Target, the EfeO-type cupredoxin-like domain-containing protein from Intrasporangium: MRVNRALPYAIGLLALFGAASCGSPDALSPEAIASAPVASRMEISVSGTTITPPPTQVELGVGQALELTVTVDHDDELHAHGFNGAEADLKAGKPTTVRLVGTESGVFEVETHDPALTILTVAVR

Starting binder, a nanobody numbered sequentially along the chain shown: QVQLVETGGGLVQAGGSLRLSCAASGRSISEKIMAWFRQAPGTEREFVALITWGGRTNYADSVKGRFVISRDNDKNMAYLQMNSLKSEDTAIYYCGALGPVMVDDDGNPPLIIYWGQGTQVTVSS

This is the structural model for those sequences.
Amino acid sequence: MRVNRALPYAIGLLALFGAASCGSPDALSPEAIASAPVASRMEISVSGTTITPPPTQVELGVGQALELTVTVDHDDELHAHGFNGAEADLKAGKPTTVRLVGTESGVFEVETHDPALTILTVAVR
Amino acid sequence: QVQLVETGGGLVQAGGSLRLSCAASGRSISEKIMAWFRQAPGTEREFVALITWGGRTNYADSVKGRFVISRDNDKNMAYLQMNSLKSEDTAIYYCGALGPVMVDDDGNPPLIIYWGQGTQVTVSS
Repeated sequence: MRVNRALPYAIGLLALFGAASCGSPDALSPEAIASAPVASRMEISVSGTTITPPPTQVELGVGQALELTVTVDHDDELHAHGFNGAEADLKAGKPTTVRLVGTESGVFEVETHDPALTILTVAVR
Repeated sequence: QVQLVETGGGLVQAGGSLRLSCAASGRSISEKIMAWFRQAPGTEREFVALITWGGRTNYADSVKGRFVISRDNDKNMAYLQMNSLKSEDTAIYYCGALGPVMVDDDGNPPLIIYWGQGTQVTVSS
């Protein structure tokens, strides 16, 4: 059996880790990533190359989630560097919400693809 | 998406060592959190170890100090060095790649884990 069982195991694995306590503070686990609390919410609109609000830097703790809602005026893709390869298709006029969990310290860009625009910078500490 | 193949399992005496390999194809693992899980007969799959794309690691208490997870992004590989093996380490070991944690219009998707087929490790006393 190959990778085609991903969806059922993801749900079951979350349940398995709910009772297990890690003895190490600050250690990330699949459970901690899946249940990371939302520490910040942002809404961003992209019209042509105009980004509203203008791009800024958001602070995020390791083990915390940013909930980001993006609306675009044309079909595009969202790429969130530093967030476990997060990508999302963006459909014109449809708000798309992504949840980005900080897992590594650093400063990372969230960008569209066509054209390539940096819409947000996230500082993970 | 990503396909994972585990190798390196086998029969080993208690106190011995094995090194498991996880070959990824279809996608690069360079931005993914890689993990190992295991499942013994009659039990649920349990977390063993993870390594973030930045090299930060976490281990289950039962293997801490004995197992070492690593990765080689250039070769698209993850590894599990298992030392001081015990009979309770007998299980099928699965390599996993954590998918993006995303919220979309259909609700919050769970943390998605892509799995390989597994490799049997048997520790004889």

Every structure and every binding outcome described here was computed by a model; none was measured in an experiment.

## Design 1: Ile33Gln/Trp53Phe/Met102Gln

Three binder residues changed in the starting design. In CDR1, Ile33 packed on target Asn84 and Thr103, and its backbone hydrogen-bonded to Asn84. In CDR2, Trp53 packed on target Gly82, Glu104 and Phe108. In CDR3, Met102 packed on target Ala88 and Val98.

The calculation favored the trio, which became the working design. Gln33 kept the backbone bond to Asn84, Phe53 kept all three of Trp53's contacts, and Gln102 made only slight contact with the target. The pose shifted, and binder Arg56 gained a hydrogen bond to the backbone of target Pro25. Phe53 probably served because it is still aromatic, though smaller; the separate effects of the three substitutions are unknown.

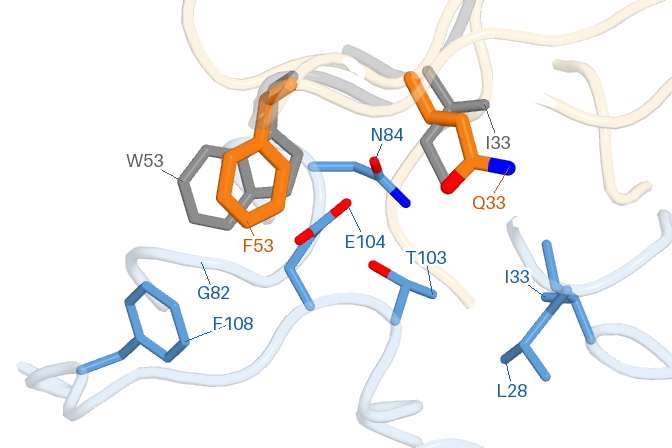
Close-up of Ile33Gln and Trp53Phe near target Asn84, Thr103, Glu104 and Phe108, with the old side chains gray, the new ones orange and the target's residues blue. These views use one predicted model apiece and draw its polar contacts as dashes; only those that persist from model to model count as bonds in the text.

## Design 2: Pro110Val

This single substitution lay late in CDR3, where binder Pro110 had no lasting contact with the target.

It ranked better than the working design and replaced it. Val110 had no lasting contact either. The differences appeared elsewhere in the loop: the backbone of binder Gly99 now hydrogen-bonded to target Asn84, and binder Val101 packed on target Ile33. An indirect effect on the shape of CDR3 is possible, but the contacts do not establish one.

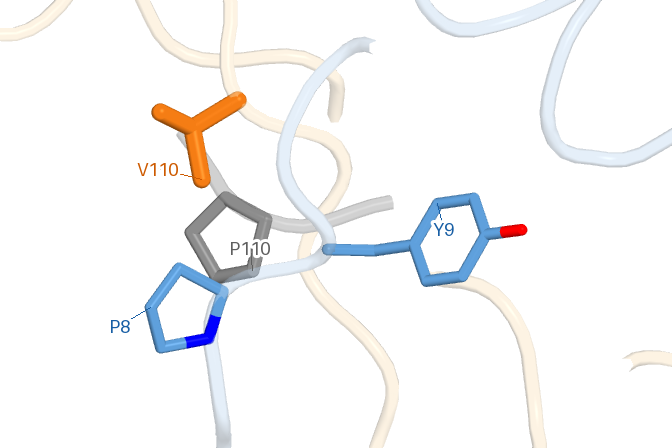
Close-up of Pro110Val near target Pro8 and Tyr9, with the old binder laid onto the new pose.

## Design 3: Thr52Tyr

Thr52, in CDR2, hydrogen-bonded to target Glu104 and packed against it. The substitution put a much larger, aromatic side chain in its place.

Tyr52 was disfavored by the calculation, and the working design stayed as it was. The new side chain touched more of the target, packing on Ala27, Thr103 and Glu104 and hydrogen-bonding to the backbone of Leu28, but the hydrogen bond to Glu104 was gone. In CDR1, binder Gln33 lost its backbone bond to Asn84. The likely reason is size: tyrosine seems to have gained its contacts by disturbing a fit that suited threonine.

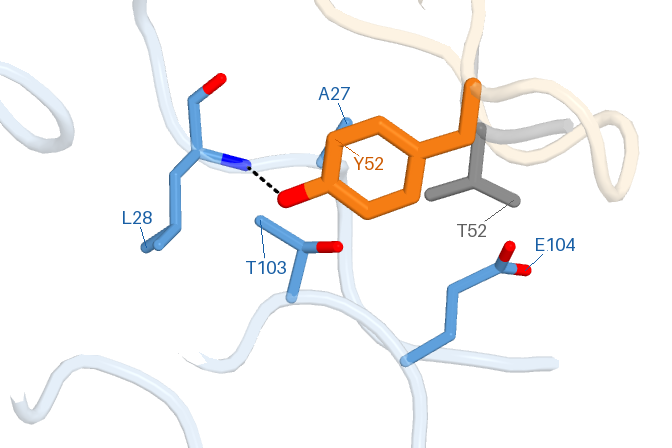
Close-up of Thr52Tyr near target Ala27, Leu28, Thr103 and Glu104.

## Design 4: Arg56Phe/Val101Trp/Pro109Ala

Arg56, in CDR2, formed a salt bridge with target Glu104, packed on Ala27 and Glu104, and hydrogen-bonded to the backbone of Pro25, Asp26 and Thr103. In CDR3, Val101 packed on target Ile33 and Arg99, while Pro109 made slight contact with Ala34 and Arg99.

The combination ranked far worse and was not carried forward. The model could not place this binder reliably, so its new contacts cannot be read. Phenylalanine has no charge with which to replace arginine's salt bridge, which may have contributed, but the three effects cannot be separated.

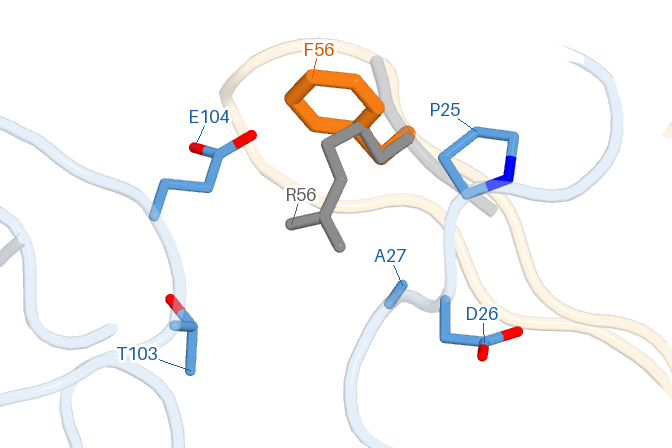
Close-up of Arg56Phe near target Pro25, Asp26, Ala27, Thr103 and Glu104.

## Design 5: Glu31Gln/Pro100Ile

Glu31, in CDR1, hydrogen-bonded to target His81 and packed on Gly85. Pro100, in CDR3, only grazed target Ala86.

Together the two substitutions ranked better, and the pair entered the working design. Gln31 formed a backbone-to-backbone hydrogen bond with Gly85 in place of the earlier contacts. Ile100 packed on target Ala86, Val98 and Leu100. The larger nonpolar contact at position 100 is a plausible source of the gain, but neither substitution was tested alone.

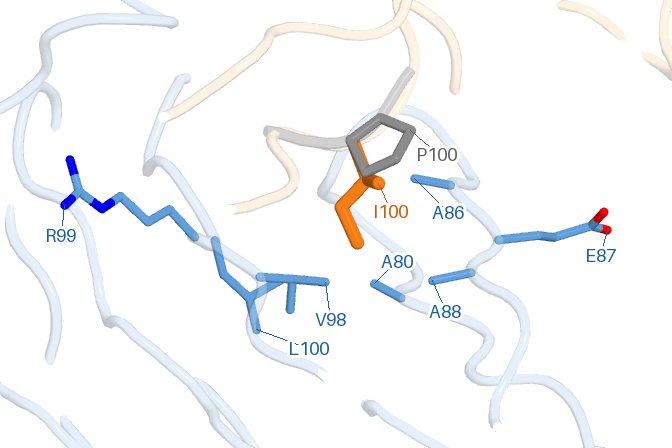
Close-up of Pro100Ile near target Ala86, Val98 and Leu100.

## Design 6: Thr52Val/Arg56Gly/Leu98Arg

Thr52 still hydrogen-bonded to target Glu104, and Arg56 still combined its salt bridge to Glu104 with bonds to the backbone of Pro25, Asp26 and Thr103. Leu98, in CDR3, lightly touched Ile33 and Asn84.

The calculation strongly disfavored this design, leaving the working design unchanged. The binder adopted a different pose. Val52 packed on target Asp26, Gly56 had no lasting contact, and Arg98 packed on Phe17 and Pro30 while hydrogen-bonding to the backbone of Leu28. Those new contacts probably did not make up for the polar and charged ones lost at Glu104.

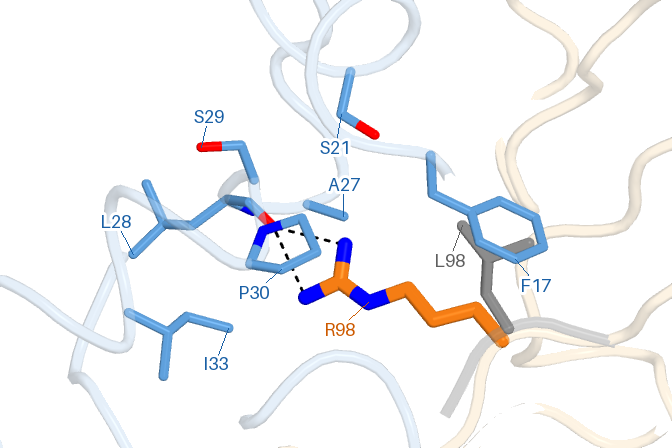
Close-up of Leu98Arg near target Phe17, Leu28 and Pro30, with the old binder laid onto the new pose.

## Design 7: Thr52Val/Gly99Ala

Here Thr52Val came with a change in CDR3. Thr52 bonded to and packed on target Glu104; Gly99 made a backbone hydrogen bond to Asn84.

This pair ranked worse than the working design and was dropped. Val52 still packed on Glu104 but could not hydrogen-bond through its nonpolar side chain. Ala99 lost the backbone bond and only skimmed Phe83, Asn84, Ala86 and Glu87. Loss of these two hydrogen bonds is a reasonable explanation, though the share of each is unknown.

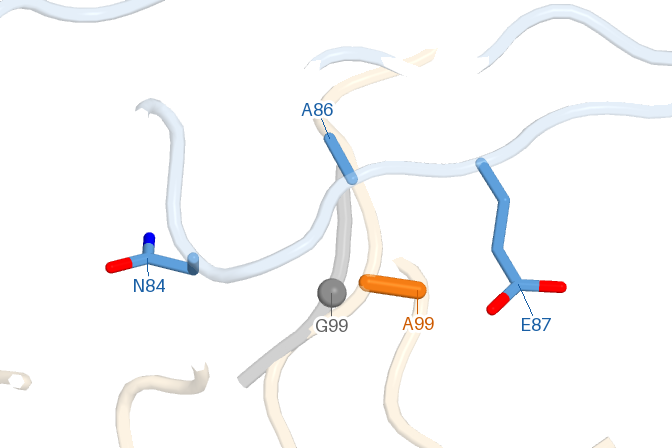
Close-up of Gly99Ala near target Asn84, Ala86 and Glu87.

## Design 8: Gln31Glu/Asn58Ile/Leu98Phe

Gln31 shared a backbone-to-backbone hydrogen bond with target Gly85. In CDR2, Asn58 hydrogen-bonded to the backbone of Ala27 and packed on Ala27 and Ser29. Leu98 made light contact with Ile33 and Asn84.

Far worse was the computed ranking, and none of the three was kept. Glu31 returned to bonding with His81 and packing on Gly85; Ile58 packed on Asp26 and Leu28; Phe98 packed on Pro30 and Ile33. The pose shifted, and binder Gln33 lost its contacts with Asn84 and Thr103. Isoleucine cannot replace asparagine's side-chain hydrogen bond, one likely cost among several changes.

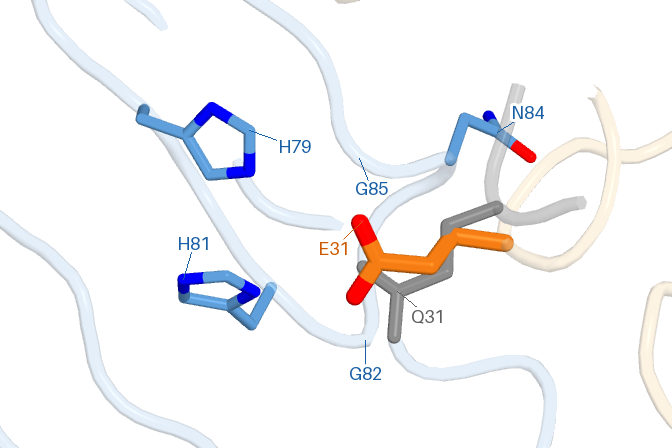
Close-up of Gln31Glu near target His81, Asn84 and Gly85.

## Design 9: Val101Met

Val101, in CDR3, packed on target Ile33 and Arg99 and paired with Arg99 through a backbone-to-backbone hydrogen bond. Methionine, also nonpolar but longer, was the only substitution.

The result was disfavored by the calculation, so valine remained. Met101 kept the backbone pairing and the packing on Arg99 but exchanged Ile33 for Ala34. Since the backbone bond survived, the longer side chain's poorer fit is the likeliest cause.

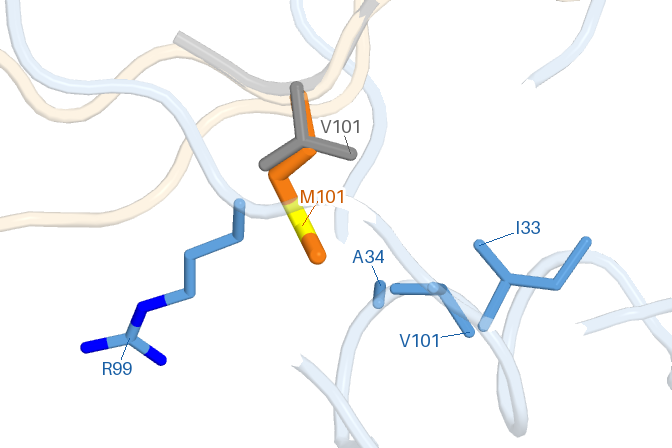
Close-up of Val101Met near target Ile33, Ala34 and Arg99.

## Design 10: Leu50Pro/Arg56Tyr/Pro109Glu

Leu50, in CDR2, packed on target Pro30. Arg56 held its salt bridge to Glu104 and its several backbone bonds, and Pro109 packed on target Arg99.

This combination fell far behind the working design, which was retained. Pro50 packed on Ala27 instead, and Tyr56 packed on Pro25 and Glu104 without a salt bridge. Glu109 did gain a salt bridge with Arg99, as its negative charge would allow. The pose nevertheless shifted, and binder Thr52 no longer packed on Glu104. One new charge pair apparently could not offset the losses elsewhere.

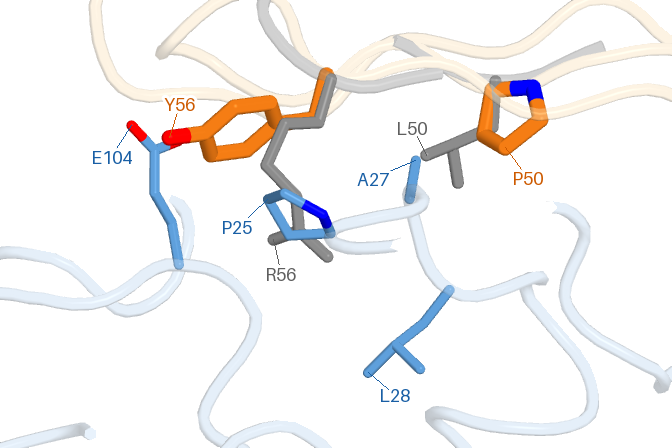
Close-up of Leu50Pro and Arg56Tyr near target Pro25, Ala27, Leu28 and Glu104, with the old binder laid onto the new pose.

## Design 11: Gly54Phe/Gly99Thr/Ile100Val

Gly54, in CDR2, lightly touched target Glu104. Gly99 made its backbone hydrogen bond to Asn84, and Ile100 packed on Ala86, Val98 and Leu100.

A large drop in the ranking followed, and the working design stood. Phe54 packed on Glu104, but Phe53 beside it lost its contact with Phe108. Thr99 lost the bond to Asn84, and Val100 no longer reached Leu100. Added bulk at two glycines may have shifted the pose; the shorter side chain at position 100 may also have cost contact.

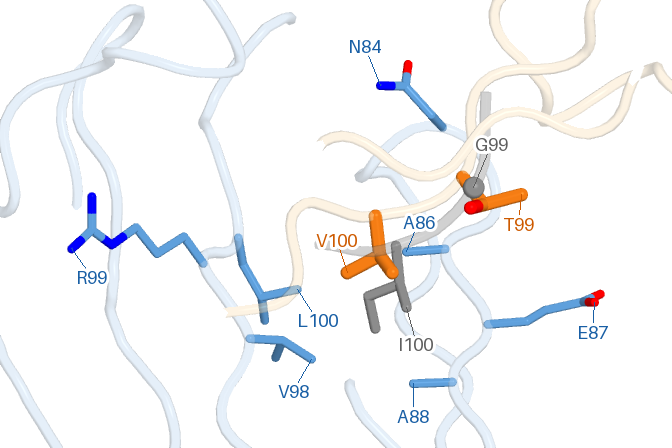
Close-up of Gly99Thr and Ile100Val near target Asn84, Ala86, Val98 and Leu100.

## Design 12: Arg27Lys

Arg27, in CDR1, formed a salt bridge with target Glu87. The substitution exchanged one positively charged side chain for another.

The two versions ranked about level, and the working design kept arginine. Lys27 formed the same salt bridge with Glu87. The shared positive charge probably explains the similar result.

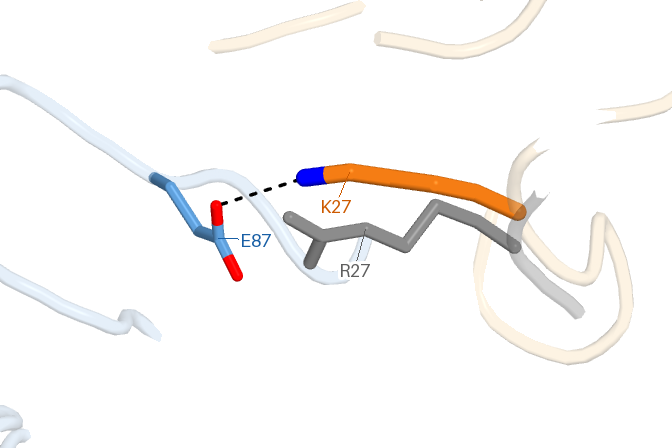
Close-up of Arg27Lys near target Glu87.

## Design 13: Phe53Tyr/Arg56Lys/Val101Tyr

Phe53 packed on target Gly82, Glu104 and Phe108. Arg56 made its salt bridge to Glu104 and backbone bonds nearby, while Val101 packed on Ile33 and Arg99 and paired with the backbone of Arg99.

The trio ranked far worse and went no further. Tyr53 bonded to the backbone of Gly82 but lost Glu104 and Phe108. Lys56 kept the salt bridge without the backbone bonds. Tyr101 kept its backbone pairing and packed on Pro30, Ile33 and Ala34, yet the pose shifted and Gln33 lost its bond to Asn84. The bulk of Tyr101 may have driven the shift, though this design cannot isolate it.

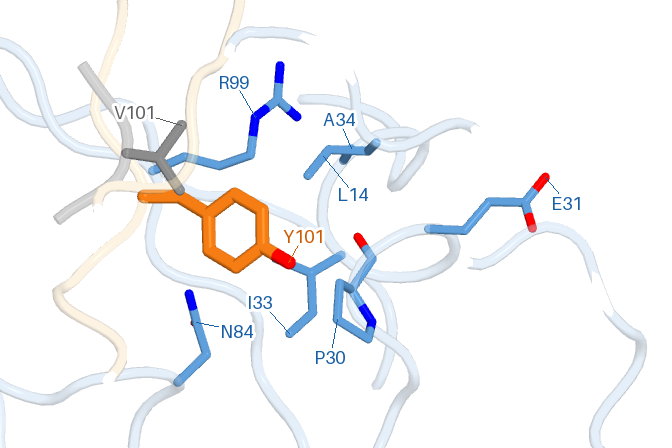
Close-up of Val101Tyr near target Pro30, Ile33, Ala34 and Arg99, with the old binder laid onto the new pose.

## Design 14: Gln31Leu/Arg56Phe/Asn58Val

Gln31 made a backbone-to-backbone hydrogen bond with Gly85. Arg56 bridged to Glu104 and bonded to nearby backbone, and Asn58 bonded to the backbone of Ala27 while packing on Ala27 and Ser29.

The calculation disfavored this combination by a wide margin; the working design was unchanged. Leu31 packed on Asn84 and Gly85, Phe56 on Ser24, and Val58 had no lasting contact. In the shifted pose, binder Thr52 and Phe53 lost packing on Glu104 and Phe108 respectively. Replacing charged and polar CDR2 side chains with nonpolar ones likely removed important anchors.

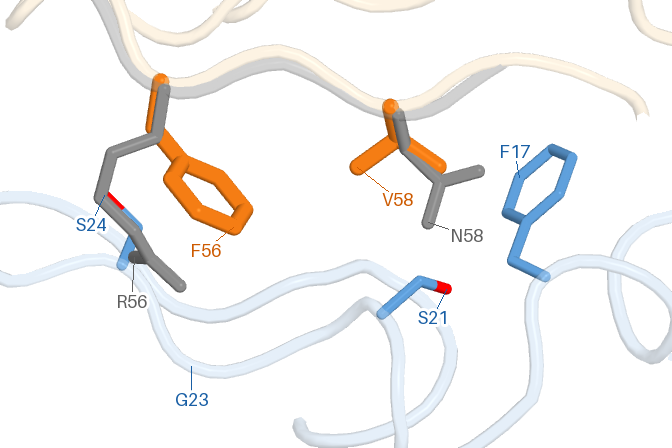
Close-up of Arg56Phe and Asn58Val near target Phe17, Ser21, Gly23 and Ser24, with the old binder laid onto the new pose.

## Design 15: Gly54Asp/Ile100Tyr/Leu111Ala

Gly54 lightly touched Glu104, Ile100 packed on Ala86, Val98 and Leu100, and Leu111, late in CDR3, packed on target Pro30 and Ile33.

This design ranked far worse and was set aside. The model gave no dependable placement, so no replacement contacts can be described. Asp54 would bring negative charge near Glu104, and Ala111 offers less nonpolar surface; either could have hurt, but the cause is unresolved.

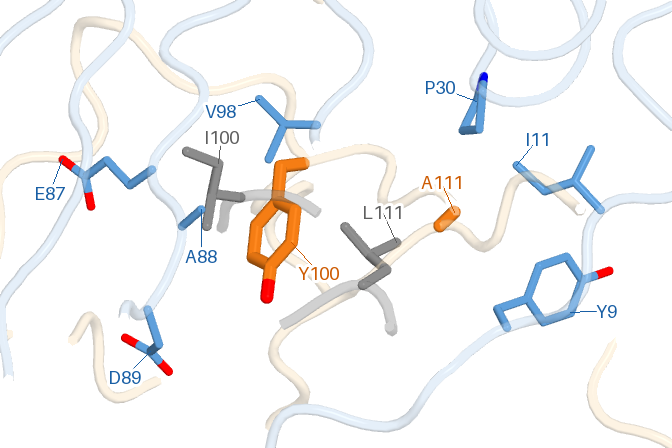
Close-up of Ile100Tyr and Leu111Ala near target Pro30, Glu87, Ala88 and Val98.

## Design 16: Thr57Ile/Ile100Leu/Leu111Arg

Thr57, in CDR2, shared a backbone-to-backbone hydrogen bond with target Ala27. Ile100 packed on Ala86, Val98 and Leu100, and Leu111 on Pro30 and Ile33.

Again the ranking was far worse, and the working design was kept. The binder's position was too uncertain to assign new contacts. Placing a charged arginine where leucine met nonpolar residues is one plausible problem, but its effect was not isolated.

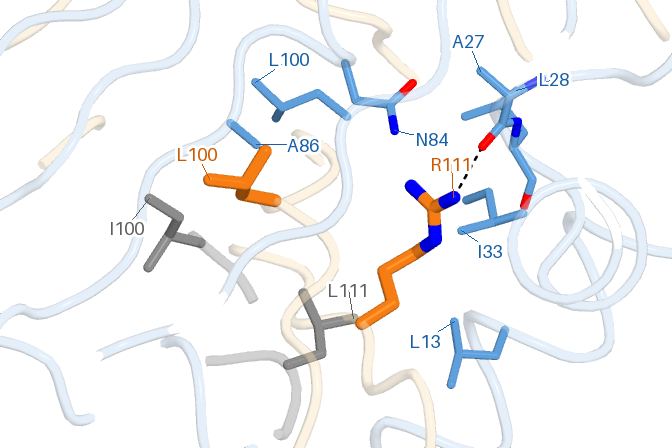
Close-up of Ile100Leu and Leu111Arg near target Leu28, Ile33, Ala86 and Leu100.

## The final working design

The best design overall was the one reached with Glu31Gln/Pro100Ile. It also carries Ile33Gln, Trp53Phe, Met102Gln and Pro110Val, and it ranked far better than the starting binder.

Final binder: QVQLVETGGGLVQAGGSLRLSCAASGRSISQKQMAWFRQAPGTEREFVALITFGGRTNYADSVKGRFVISRDNDKNMAYLQMNSLKSEDTAIYYCGALGIVQVDDDGNPVLIIYWGQGTQVTVSS

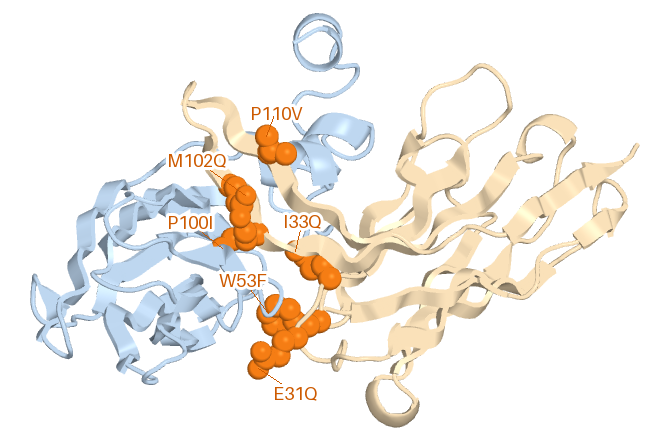
The whole final complex, with the target pale blue, the binder pale orange and the side chains that differ from the start shown as orange spheres.

## What this target wants from a binder

The predictions favor a polar, partly charged CDR2 beside a compact, nonpolar CDR3. In CDR2, Thr52 and Arg56 meet target Glu104, and Asn58 bonds to the backbone of Ala27. Thr52 is the best supported, because tyrosine ranked worse there on its own. Every replacement of Arg56 or Asn58 ranked far worse, but always alongside other changes. Phe53 adds aromatic packing on Phe108.

In CDR3, the predictions favor valine at 101: methionine alone ranked worse, and designs with larger aromatic residues there fared worse still. Ile100 and Leu111 suit the nonpolar surface around Ala86, Val98, Leu100, Pro30 and Ile33, while Gly99 allows a backbone bond to Asn84; evidence for these three comes only from combinations. Val110 helped on its own without touching the target.

In CDR1, a positive charge at 27 pairs with Glu87, and arginine and lysine look interchangeable. Gln31 and Gln33 belong to the best design, though neither was isolated.

The predictions advise against removing the hydrogen-bonding group at 52, the charge at 56 or the polar side chain at 58, and against adding bulk at 99 or 101. A new contact, even a salt bridge, is a poor trade if the rest of the interface shifts.